The target is a bacterial DUF1801 domain-containing protein, and the sequence shown may be one domain of a longer chain. The binder is a nanobody, a single antibody domain that reaches its target mainly through three loops, CDR1, CDR2 and CDR3. Residues are numbered sequentially along each chain as shown, not by an antibody scheme. Both the structures and the gains or losses in binding described here are a computer model's predictions; nobody has observed them in an experiment.

Target sequence: MQRKLDSPEAYRKAVPEHQKELFEKVRAAIFEAVPEIEEINEFGMLGYPGLANLAAQKHHVSLYVLPEILAKHKDRFPGTSCGKSCLRFKKADQADSEKLVKLLKEVRKTRLARE

Starting binder sequence: QVQLQESGGGLVQPGGSLRLSCAASGSIREIVLMGWYRQTPGNQRELVATIILGRIIRYADSLKGRFTISRENAENTVYLQMNSLKPEDTAIYYCKYLAFRNPRRVAEYWGQGTQVTVSS

The site on the target combines helix residues, chiefly R12, K20, E21, E24, K25, R27, A28, F31, E32, S97 and E98, with a loop running from P35 to E39. It is rich in acidic side chains, with a few basic ones among them and a greasy patch around A28, F31 and P35. In the starting model, the binder's E30 and V32 (CDR1) face R12, R27, A28 and F31. Its CDR2 lies along E21, E24, K25, A28 and E32, with R55 and R58 forming salt bridges to E21 and E32. Its CDR3 covers F31 and the loop, where R101, R104 and R105 pair with E36 and E38.

What happens when L53A in CDR2 is combined with R101S and V106A in CDR3? The variant is expected to help, and it becomes the working design. A53 still rests against the target's E24, and A106 still rests against F31, each with a smaller side chain. S101 gives up the salt bridge that R101 made with E36. Nearby, R55 switches its salt bridge from E21 to E17, and R104 no longer lies against E38. One possible reason is that the smaller side chains fit more easily, but the three replacements are not separated.

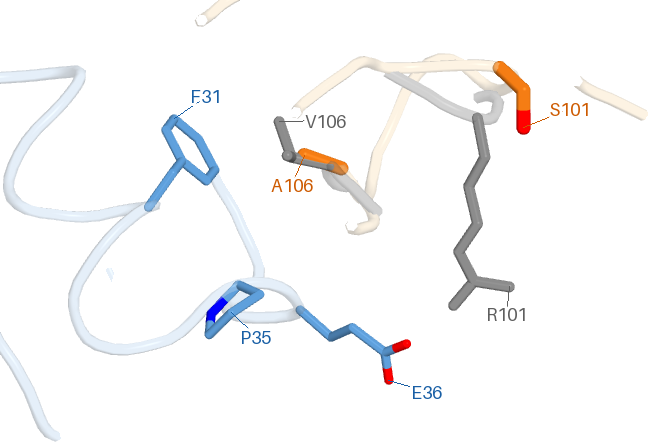
V106A and R101S near the target's F31, P35 and E36, with old side chains in gray, new ones in orange and target residues in blue. Only one of the repeated predictions is pictured each time, with dashes for its possible hydrogen bonds; a bond that most other predictions lack is treated as absent in the text.

Next come I57T in CDR2 and L98I in CDR3: does exchanging one greasy residue for a polar one, and another for its isomer, matter? The pair ranks higher than the working design and replaces it. I98 keeps L98's place against the target's F31 and E32, while position 57 has no steady contact with the target before or after. R55 loses its salt bridge with E17. These contacts do not account for the gain.

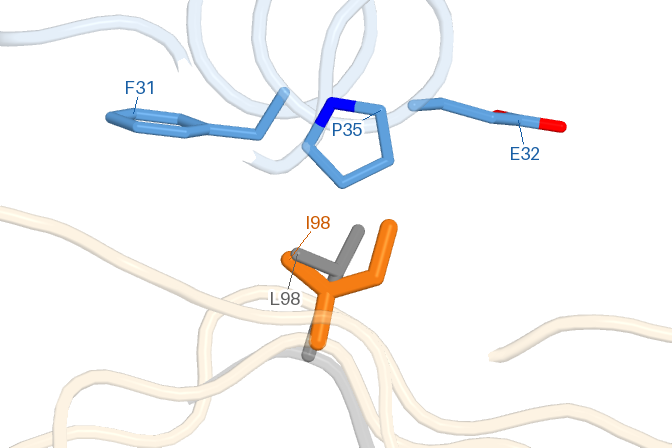
L98I beside the target's F31, E32 and P35.

Can CDR1 take an acid through V32E while CDR2 takes an aromatic through R58Y? By the model, this variant is much less likely to bind, and the working design stays. V32 lies against the target's A28 and F31, and R58 forms a salt bridge with E32 while touching S97. The model gives no placement of the variant that can be trusted, so only the old contacts can be read. Tyrosine carries no positive charge to offer E32, which may be part of the problem.

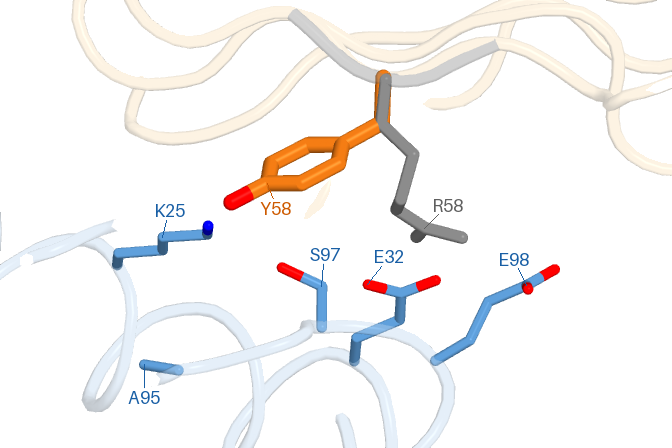
R58Y, with the variant laid onto the earlier design's pose, near the target's K25, E32, A95, S97 and E98.

Is it enough to keep the charge but change the side chain, as in R55K/R58K, with R104N added in CDR3? The variant ranks lower, and it is not carried forward. K55 loses the salt bridge that R55 makes with the target's E21, and K58 only grazes E98 instead of pairing with E32. N104 gives up the salt bridge with E38, though its backbone hydrogen-bonds to the backbone of E39. Losing charge pairing on an acidic surface is a likely reason, but no single position can be blamed.

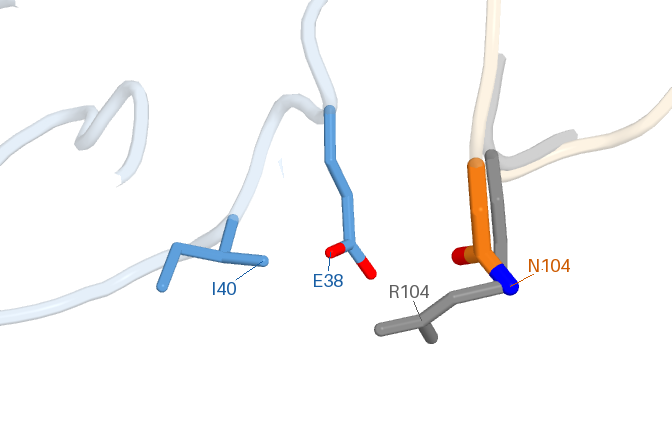
R104N near the target's E38 and I40.

What if CDR2 changes at three contact positions together, with R55E/I56P/R58S? The combination is predicted to be severely damaging, and the working design is kept. R55 and R58 pair with the target's E21 and E32, while I56 sits against E21 and K25. No dependable pose shows what the new residues do. A glutamate facing E21 would probably be repelled, since both are negative.

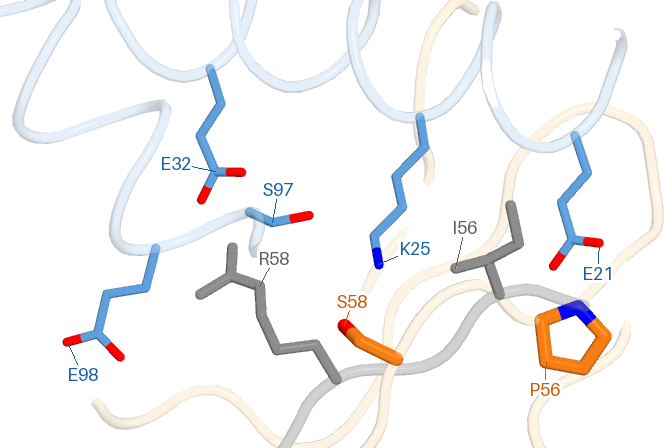
R58S and I56P near the target's E21, K25, E32, S97 and E98.

Does more bulk help in CDR3, with A106F and E108W, alongside the slight trimming of I56V in CDR2? This variant falls far below the working design, which remains in place. A106 sits against the target's F31, E108 against P35, and I56 against E21 and K25. The new arrangement is too uncertain to interpret. Crowding by the two large aromatic rings is a plausible cause, though I56V may contribute.

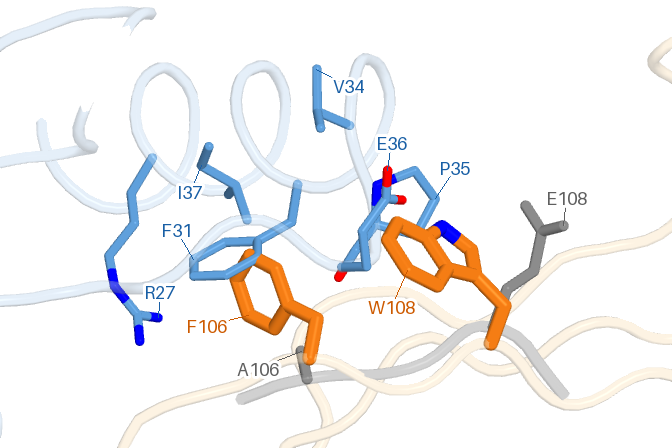
A106F and E108W, with the variant laid onto the earlier design's pose, near the target's R27, F31, V34, P35, E36 and I37.

How does the site respond to I52F and R55E in CDR2 together with I98K in CDR3? The prediction is strongly unfavorable, so nothing is carried forward. I52 rests against the target's A28, R55 pairs with E21, and I98 covers F31 and E32. The variant's pose is not reliable enough to show what replaces them. The acid at 55 again faces an acidic stretch, so repulsion is a reasonable suspicion, but it comes with two other changes.

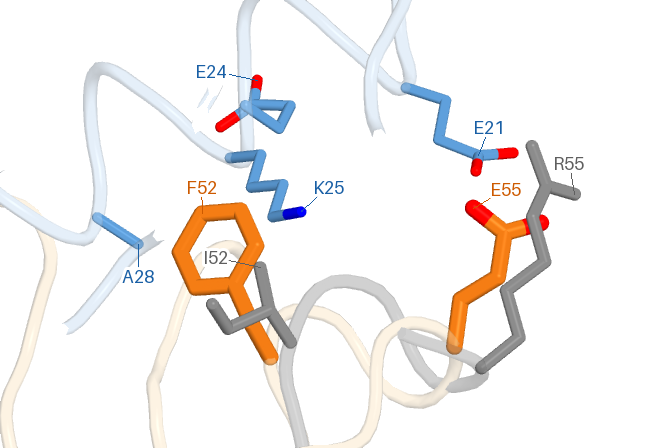
I52F and R55E, with the variant laid onto the earlier design's pose, near the target's E21, E24, K25 and A28.

Could a larger ring at I56F make up for R58S, with A106S changing CDR3 as well? The model expects a large loss, and the working design survives. F56 keeps contact with the target's E21 and K25 and adds A92. S106 still touches F31, and its side chain hydrogen-bonds to the backbone of P35. S58, however, merely brushes E98, where R58 forms a salt bridge with E32. The added contacts evidently do not compensate, perhaps because serine has no charge to pair with E32.

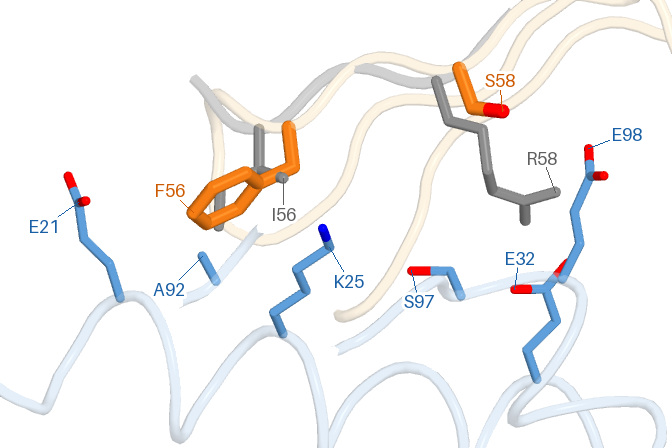
I56F and R58S near the target's E21, K25, E32, A92, S97 and E98.

What about I56L, a near neighbor in shape, joined with R104Y in CDR3? This variant is predicted to be tolerated: it ranks level with the working design, which is therefore kept. L56 holds the same contacts with the target's E21 and K25, as its similar size and greasiness would suggest. Y104 only lightly touches E38 and E39, in place of R104's salt bridge with E38. That salt bridge seems to add little in this setting, unless the other replacement hides its loss.

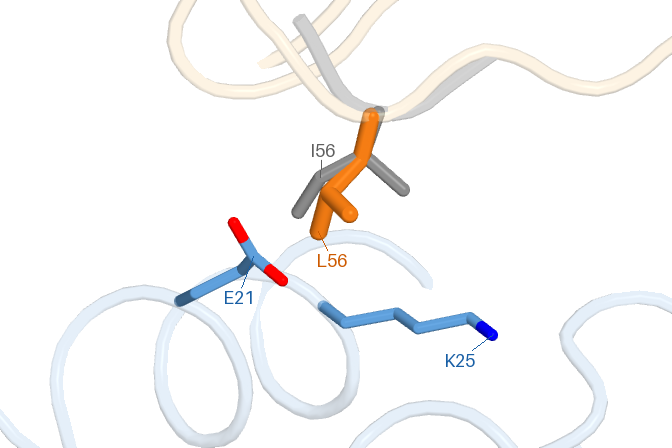
I56L beside the target's E21 and K25.

Do the binder's A53V and G54Y in CDR2 build useful contact, with S101R restoring an arginine in CDR3? Again the ranking hardly moves, and the working design does not change. V53 now lies against the target's E24, and Y54 reaches K20, E21 and E24, where A53 and G54 have no steady contact. R101 does not recover a lasting partner. I98 gains P35, while R58 loses its touch on S97. New contact alone, it appears, does not guarantee a better prediction.

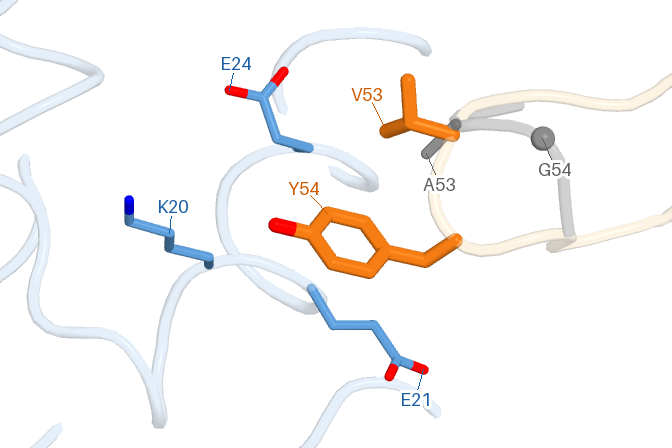
G54Y and A53V, with the old binder laid onto the new pose, near the target's K20, E21 and E24.

Consider one replacement in each loop: R29V in CDR1, R58P in CDR2 and F100L in CDR3. Does the interface hold? By the model, the variant is far less likely to bind, and it is dropped. R29 has only a faint contact with the target's E9, but R58 pairs with E32 and F100 sits against F31. The model cannot place the altered loops with confidence. Proline's lack of charge at 58 would remove the pairing with E32, a probable though not isolated cause.

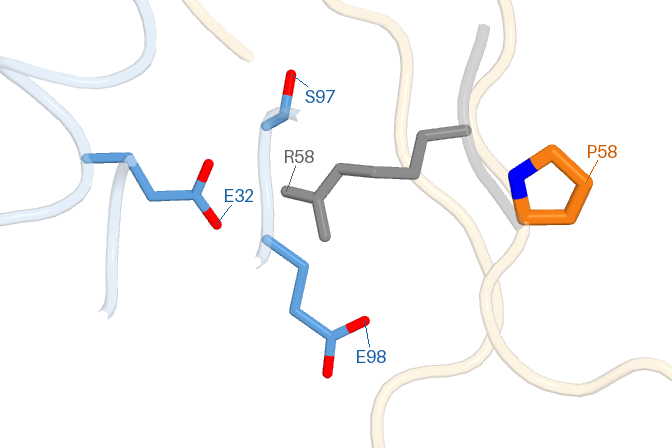
R58P near the target's E32, S97 and E98.

Now CDR3 alone changes, with I98L and F100D: does the greasy patch accept an acid? The variant is predicted to be highly damaging, and the working design stands. Both original residues lie against the target's F31, and I98 also touches E32. The new contacts cannot be read reliably. Leucine is already present at 98 in the starting binder, so suspicion falls more on the charged aspartate replacing an aromatic ring beside F31, although the two are not tested apart.

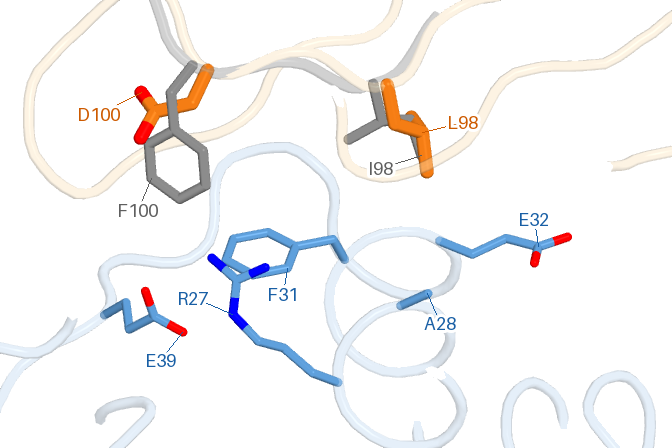
I98L and F100D near the target's R27, A28, F31, E32 and E39.

Is a gentler change at the same ring, F100Y, acceptable when R58N and I98N come with it? The combination ranks far lower and is not adopted. R58 pairs with the target's E32, I98 covers F31 and E32, and F100 rests on F31. What the replacements do is unclear from the model. Asparagine is polar but uncharged, so it can neither form R58's salt bridge nor match I98's greasy surface; how much F100Y matters remains unknown.

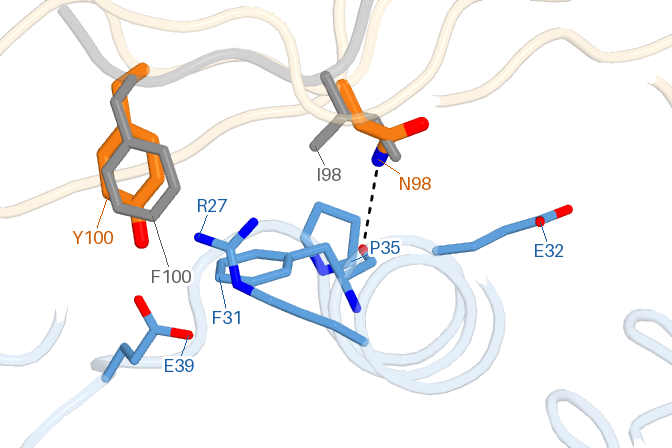
F100Y and I98N near the target's R27, F31, E32, P35 and E39.

Does L33I in CDR1 sit well with R105Y in CDR3? The pair is expected to hurt badly, leaving the working design as it is. I33 keeps L33's contact with the target's E32 and adds A28. Y105 still rests against E38, but it loses R105's salt bridge with E38 and the side chain's hydrogen bond to the backbone of E36. The loss of a positive charge at 105 is the likelier explanation, since position 33 keeps its contact.

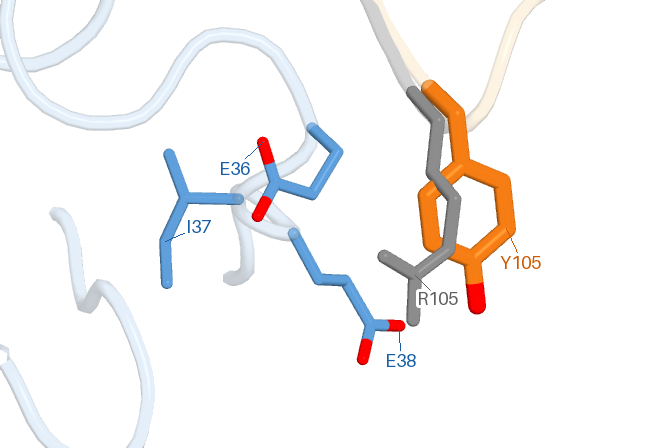
R105Y near the target's E36, I37 and E38.

And if CDR1 takes L33Y while CDR3 takes A106I? The model predicts a large drop, and neither replacement is retained. L33 touches the target's E32, and A106 rests against F31. No trustworthy pose reveals the new contacts. Both incoming side chains are larger than the ones they replace, so crowding is possible, but the contacts cannot confirm it.

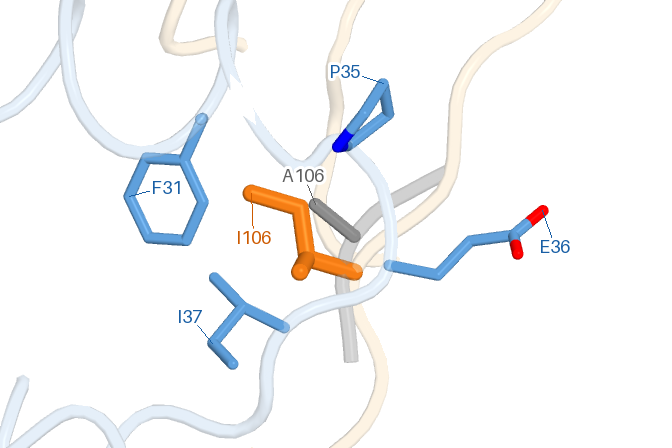
A106I near the target's F31, P35, E36 and I37.

What if the binder's CDR2 gains a ring through G54Y and loses a charge through R55G, while A106G trims CDR3? This variant is predicted to be advantageous, and it becomes the working design. Y54 lies against the target's K20, E21 and E24, while G55 gives up R55's salt bridge with E21. G106 has only light contact with P35, E36 and I37 after A106's place on F31, and I98 gains P35. The broad aromatic contact from Y54 may offset the lost charge, but the share of each replacement is unknown.

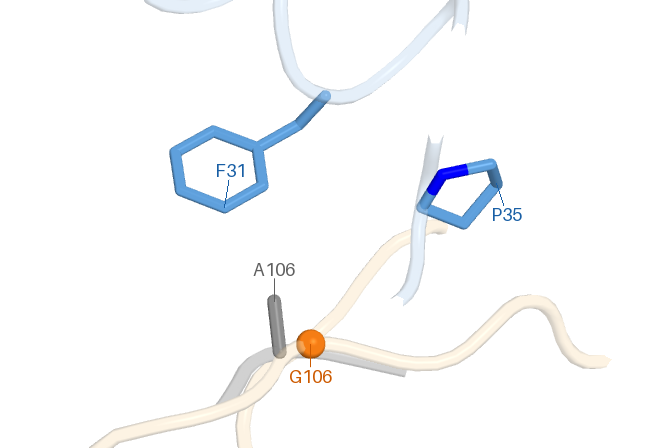
A106G near the target's F31 and P35.

Can this design accept I52V and R58E in CDR2 with E108N in CDR3? It is predicted to be far worse, so the working design is unchanged. I52 lies against the target's K25 and A28, R58 pairs with E32, and E108 rests against P35. The variant's own contacts are not resolved with confidence. Reversing the charge at 58 would set one acid against another at E32, a likely source of trouble.

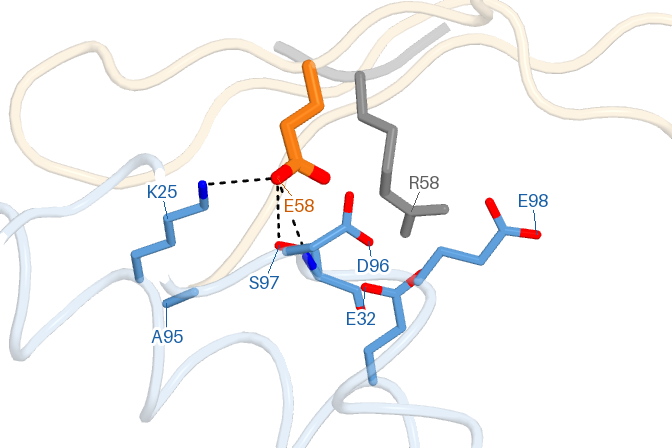
R58E near the target's K25, E32, A95, D96, S97 and E98.

With every variant considered, the best design is the one carrying L53A, G54Y, R55G, I57T, L98I, R101S and V106G relative to the start. The model ranks it far above the starting binder.

Final binder sequence: QVQLQESGGGLVQPGGSLRLSCAASGSIREIVLMGWYRQTPGNQRELVATIIAYGITRYADSLKGRFTISRENAENTVYLQMNSLKPEDTAIYYCKYIAFSNPRRGAEYWGQGTQVTVSS

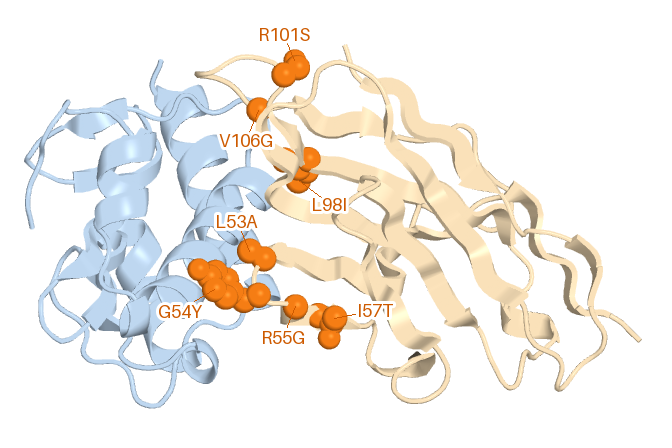
The whole final complex, with the target in pale blue, the binder in pale orange and the side chains that differ from the start as orange spheres.

What does this target want from a binder, as far as the predictions go? They favor an arginine at 58, paired with the target's E32. Every replacement there, even lysine, appears in a variant that ranks lower, though always with other changes. Arginine at 105, facing E36 and E38, also looks worth keeping. The other arginines seem more negotiable: 101 and 55 are replaced in variants that improve, and 104 becomes tyrosine without a clear cost. Glutamate at 55, near E21 and E24, is best avoided.

Around the target's A28, F31 and P35, the predictions favor greasy side chains: valine at 32, isoleucine at 52, isoleucine or leucine at 98, and phenylalanine at 100. Polar or charged replacements at 98 and 100 occur only in variants that fare far worse. So do tyrosine and leucine at 100, though neither is tested alone. Isoleucine suits 56, facing E21 and K25, and leucine appears tolerated there.

Position 106 favors a small, nonpolar residue, alanine or glycine; phenylalanine, isoleucine and serine all come in variants that lose heavily. Tyrosine at 54 offers contact with K20, E21 and E24, neutral in one combination and part of a gain in another. E30, paired with R12 and R27, and E108, against P35, remain in the best design; E30 is never varied, so its importance is untested. Because most replacements arrive in groups, these are leanings of a model, best checked one position at a time.